# Nanobody variants against a Knr4/Smi1-like domain-containing protein

The target was a Knr4/Smi1-like domain-containing protein from Bacteroidota.

Target sequence: MGFINRNEPPAANEIALFLDTVSFSVPQDFLDFYTRTNGADVSSEEYYAVLWPLTEMVQLNAGYEVEVYVPGFFLFGSNGGDAAFAMERTTGRIFEMPFIDMWEGEGILIADSFDAFLELMMMENKETVKEILKSLGK

Starting nanobody, numbered sequentially along the chain: DVQLQASGGGSVQAGGSLRLSCVASQNIQGFYFIGWYRQVPGSQRERVALIQGENPLYAGSVEGRFTISRDNAKNSIYLQMNNLKPEDSAVYYCRAFSTTYYWGQGTQVTVSS

This is the structural model for those sequences.
Amino acid sequence: MGFINRNEPPAANEIALFLDTVSFSVPQDFLDFYTRTNGADVSSEEYYAVLWPLTEMVQLNAGYEVEVYVPGFFLFGSNGGDAAFAMERTTGRIFEMPFIDMWEGEGILIADSFDAFLELMMMENKETVKEILKSLGK
Amino acid sequence: DVQLQASGGGSVQAGGSLRLSCVASQNIQGFYFIGWYRQVPGSQRERVALIQGENPLYAGSVEGRFTISRDNAKNSIYLQMNNLKPEDSAVYYCRAFSTTYYWGQGTQVTVSS
């Protein structure tokens, strides 16, 4: 459990190009992760997450027309099924967002930061998962 | 360059059925997704159904009534639309995405009450 697959770090210029492409202030914990790992697969009993490489991330946000449907968000991964993981651009909070009925009202807050999101995705203790989700406003 | 052609639209009474077809000019089996969109003039376009890899996904407004399928041998995808409602009236588009979008002309679906 935990990281099933970890990509190599990005090339030195890939972070700079990513930051030049996106139009919002990217949180430092997200950048710290991607400096060392250009995407990964993460799993536990409760969760599965695909974290996209930076170039695919940019392409997929264009492909799902995120700027049209949910302009306050940026997608960085998938649960391997019908939902994306989205970062709220203004706060860095992490939501689970459906790919097809994509709008703000269908987003589910699952973490206050990217590091908290990673901790949740790798959490094996079901009672701790329930407590974390409860503290986010359920 | 991939060409997509949608067909099968028409007029039908509420409760009726239609089957839309979309034929690609070449293999689309490696694309991030392919599917059906619809748009009423003056409104934002809506994703209706997608195939992401092997997984079909549906908008809540059509789930249980519409079925997307793919025939890789014919480079085609289909949308079976059952129990149609006036709210389903729109121009339906077939679109695919890899590094860029591919789409063609839409087909009109008109559902009368």

All structures and binding outcomes here were computed, and none was measured.

1. In simulations of the complex, the L50->Y + Q52->F + T99->S + Y101->Q variant bound far less favorably than its parent, the starting design. In the parent, Q52 in CDR2 had hydrogen-bonded to target Y64, and Y101 in CDR3 to the backbone of target G63, while L50 and T99 only grazed the target. Phenylalanine cannot keep the first bond, but the variant could not be placed reliably, and no single mutation could be blamed.

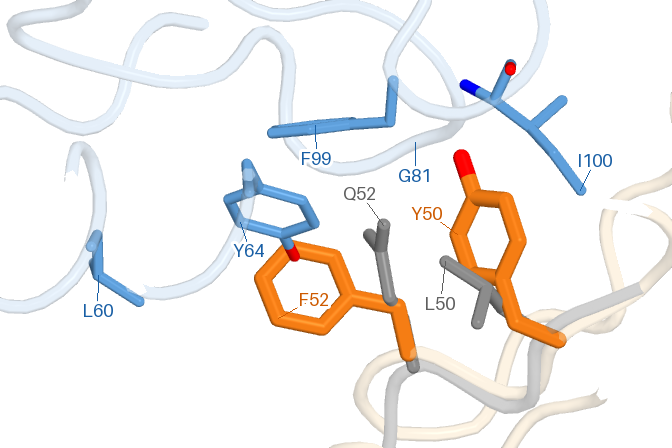
Q52->F and L50->Y on the parent's pose near target Y64, F99 and I100, with old side chains gray, new ones orange and target residues blue. In every panel, a dashed line is a polar contact in that particular model; the discussion ignores those that don't recur across predictions.

2. With Y32->L + F33->I + L57->D + Y101->F applied, predicted binding was greatly reduced. In CDR1, Y32 had rested on target L60 and F33 on target G63 and Y64, while L57 in CDR2 lay against target D82. The variant shrank both CDR1 side chains, introduced an acid where it might meet another, and removed the Y101 hydroxyl. Any of these could have mattered, and no dependable pose emerged.

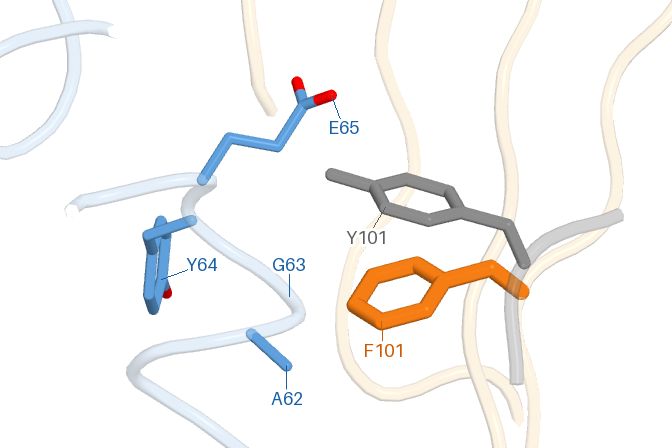
Y101->F on the parent's pose, beside target A62, G63, Y64 and E65.

3. The P56->Y variant was predicted to be far better able to bind the target, and became the parent. Neither residue at this CDR2 position made steady contact, but the neighboring N55 gained a hydrogen bond to the backbone of target G80. The effect was probably indirect: replacing a rigid proline may have let the loop settle differently.

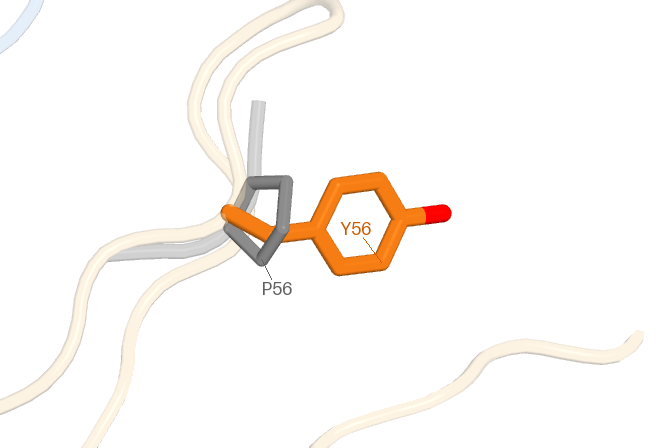
P56->Y, with no target residue close enough to be drawn.

4. With I28->V + F33->I + Q52->E + L57->D, computed binding came out much weaker than for the parent. I28 had made no steady contact, whereas F33 and Q52 had both engaged target Y64, and L57 had touched target D82. The binding mode was uncertain. F33->I and L57->D had also appeared together in variant 2, which made them suspects without separating their effects.

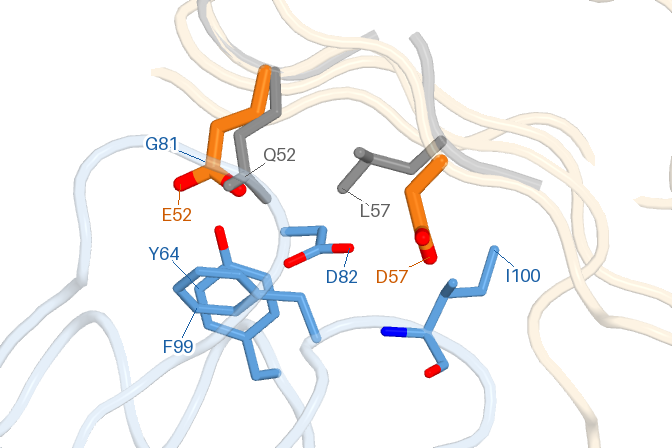
Q52->E and L57->D on the parent's pose, near target Y64, D82, F99 and I100.

5. The N55->R variant bound far less favorably than the parent in simulations. It replaced the small amide that had bonded to the backbone of target G80 with a long, charged side chain. Perhaps this version of CDR2 could not accommodate it, but without a trustworthy pose the cause stayed open.

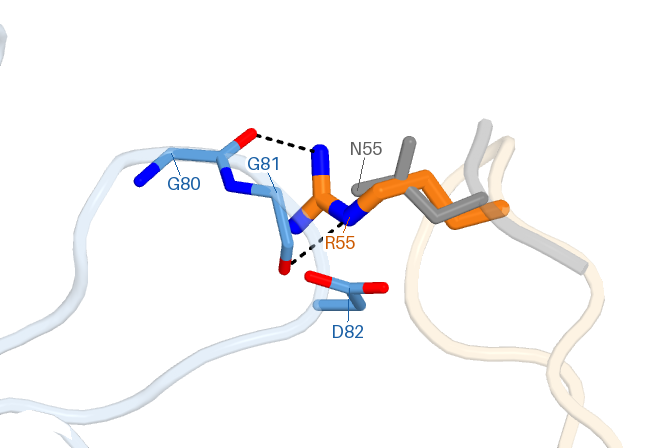
N55->R beside target G80, G81 and D82.

6. With Y32->L + Q52->E + N55->R + S98->D applied, binding was presumably enhanced, and this variant became the parent. L32 kept target L60 and traded target E56 for Q59. E52 retained the hydrogen bond to target Y64 and lay against both it and L60. R55 hydrogen-bonded to target S78 and the G81 backbone and leaned on F99, while D98 in CDR3, like the serine, made no steady contact.

The interface also shifted elsewhere: framework R45 lost its salt bridge to target E65, and framework Y37 gained a hydrogen bond to that glutamate. No mutation could take sole credit, but the arginine that had been costly alone was evidently tolerated in this setting.

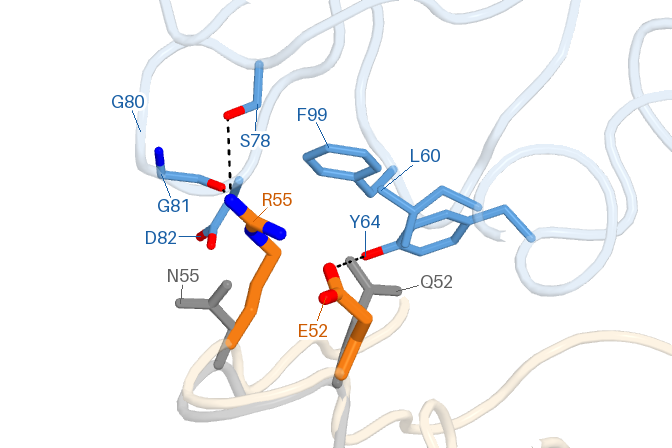
N55->R and Q52->E near target Y64, S78, G81 and F99, with the old binder laid onto the new pose.

7. The L32->W + L50->H + A59->L + R95->F variant was predicted to be far less able to bind. L50 had offered a nonpolar surface to target Y64 and I100, and R95 in CDR3 had formed a salt bridge with target E65 and a hydrogen bond to the G63 backbone. Phenylalanine can supply neither, and positions 32 and 59 both gained bulk near the target. Lost polar contacts and crowding were both plausible, though no convincing pose was available to distinguish them.

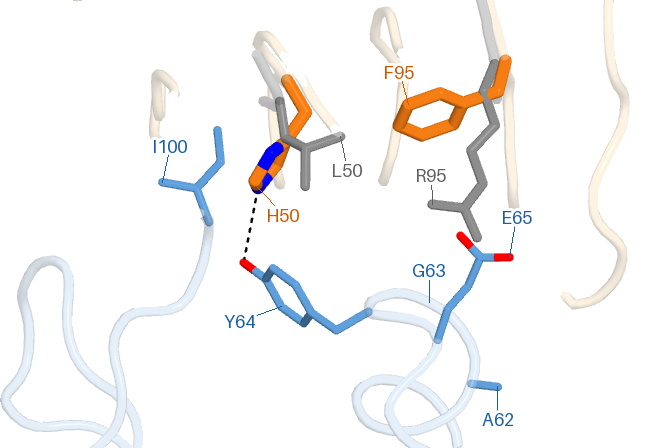
L50->H and R95->F near target G63, Y64, E65 and I100.

8. With L32->F + F33->Y + E52->S + L57->A, modelled binding came out much weaker than for the parent. L32, F33 and E52 had all gathered around target L60, and L57 had touched target Y64, D82, F99 and I100. Enlarging the CDR1 pair while shortening the CDR2 pair may have spoiled the fit on both sides, although the complex was too uncertain to show it.

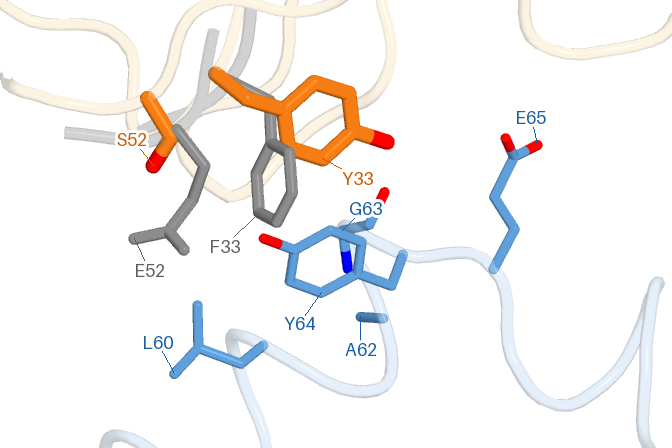
F33->Y and E52->S on the parent's pose, near target L60, G63 and Y64.

9. In simulations, the L57->D variant bound far less favorably than the parent. The aspartate hydrogen-bonded to target Y64 and still touched I100, but gave up the leucine's contacts with D82 and F99. Binder E52 also lost its hold on target Y64. A short, charged side chain probably suited this largely hydrophobic patch poorly, especially with target D82 nearby, and the new hydrogen bond did not compensate.

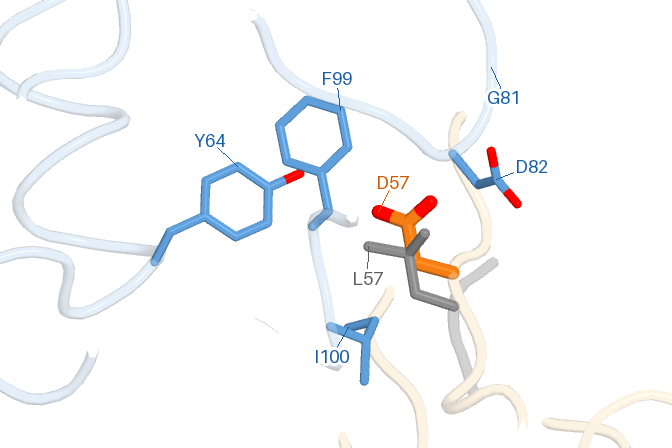
L57->D among target Y64, D82, F99 and I100.

10. With F33->Y applied, predicted binding was sharply reduced. The phenylalanine had lain across target L60, G63 and Y64. The tyrosine hydrogen-bonded to the G63 backbone but no longer touched L60 or Y64. Accommodating the hydroxyl may have drawn the ring off its nonpolar partners, again exchanging useful packing for a polar contact.

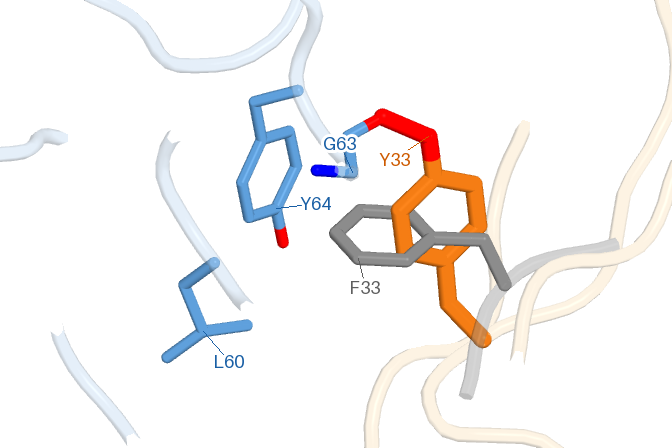
F33->Y against target L60, G63 and Y64.

11. The E52->Y variant was predicted to leave the nanobody less able to bind. The tyrosine kept target L60 but lost both the packing and the hydrogen bond with target Y64. Binder R55 also let go of target S78 and F99. The ring was probably too bulky to take the glutamate's place without disturbing the rest of CDR2.

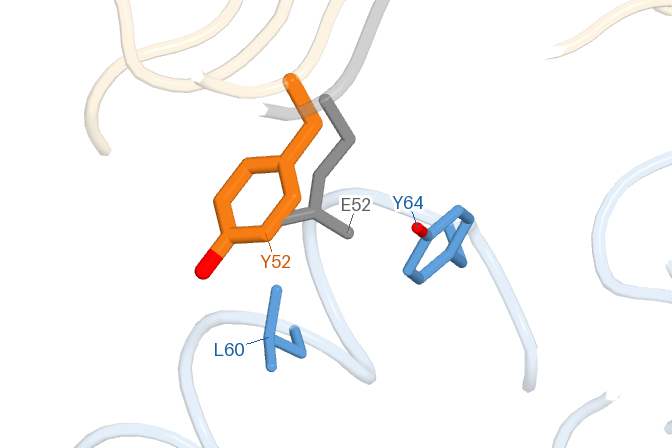
E52->Y beside target L60 and Y64.

12. With R55->H, computed binding came out about equal to the parent's, and the parent was kept. The histidine only brushed target G80, giving up the arginine's bonds to target S78 and G81 and its contact with F99. Those interactions apparently added little net benefit, perhaps because ordering and desolvating a long side chain offset them.

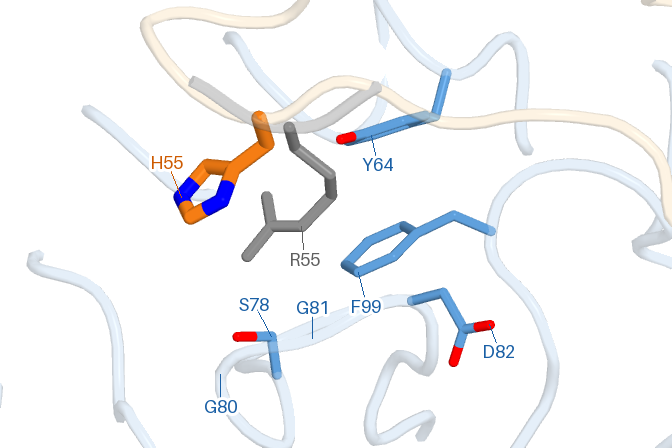
R55->H near target S78, G80, G81 and F99.

13. The E52->D + R55->P + F97->L + Y101->F variant bound far less favorably in simulations. It shortened the acid that had reached target Y64 and put a proline into CDR2. In CDR3, it removed the F97 ring from target A62 and G63, along with the Y101 hydroxyl that presumably made the bond to the A62 backbone. No reliable pose was found, and the effects could not be separated.

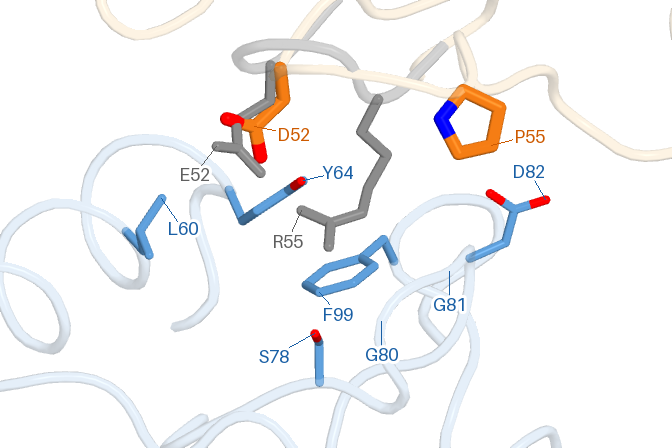
R55->P and E52->D on the parent's pose, near target Y64, S78, G81 and F99.

14. With F33->M applied, binding was presumably enhanced, and the variant became the parent. Methionine touched the same target residues as phenylalanine, L60, G63 and Y64, so the contacts alone did not explain the gain. A flexible, nonpolar chain may have followed this helical surface more closely than either ring tried here.

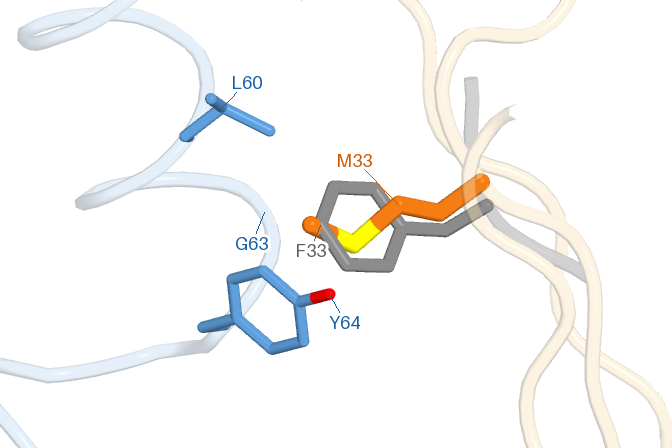
F33->M against target L60, G63 and Y64.

15. The F97->I variant was predicted to be far less able to bind than the parent. Isoleucine kept target G63 but lost A62. Binder Y101 lost its bond to the target A62 backbone, and binder Y37 switched from target E65 to the G63 backbone. Added contacts from L32 and R55, and relief of a like-charge approach between binder E63 and target D82, did not compensate. The flat ring probably covered this stretch of small residues better than a branched side chain could.

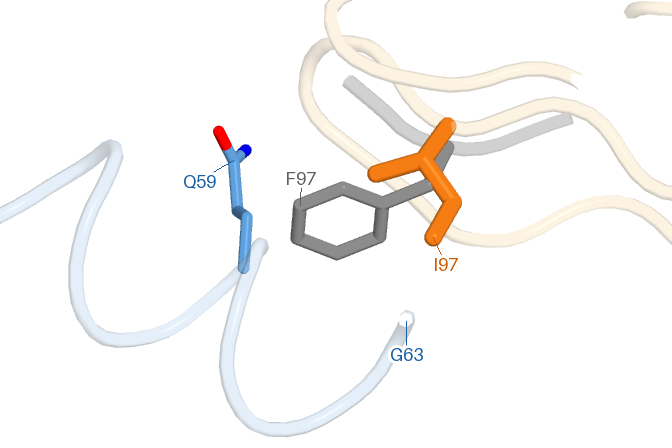
F97->I near target Q59 and G63, with the old binder laid onto the new pose.

The best design was variant 14, carrying Y32->L + F33->M + Q52->E + N55->R + P56->Y + S98->D. It was predicted to bind far better than the starting nanobody, with a confidently modelled interface.

Final sequence: DVQLQASGGGSVQAGGSLRLSCVASQNIQGFLMIGWYRQVPGSQRERVALIEGERYLYAGSVEGRFTISRDNAKNSIYLQMNNLKPEDSAVYYCRAFDTTYYWGQGTQVTVSS

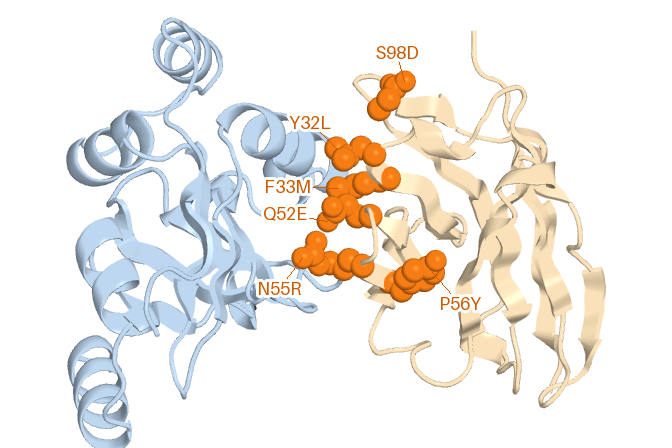
The final complex, with the target pale blue, the binder pale orange and side chains that differ from the start as orange spheres.

The predictions favored a binder that covered the target's Q59 to Y64 helix with well-fitted, mostly nonpolar side chains: leucine at 32, methionine at 33 and phenylalanine at 97. Target Y64 and the F99 and I100 loop were best met by leucines at binder positions 50 and 57, with a slim hydrogen-bonding residue such as glutamate at 52. Around this core, binder R47, G60, R95 and Y101 bonded to the target backbone and Y37 to target E65, though none of these was tested alone. In CDR2, tyrosine was preferred to proline at 56 despite making no steady contact, and position 55 accepted arginine or histidine once its surroundings had changed.

The predictions argued against tyrosine at 33 or 52, aspartate at 57 and isoleucine at 97. On this surface, a new hydrogen bond did not repay the loss of nonpolar packing around target Y64.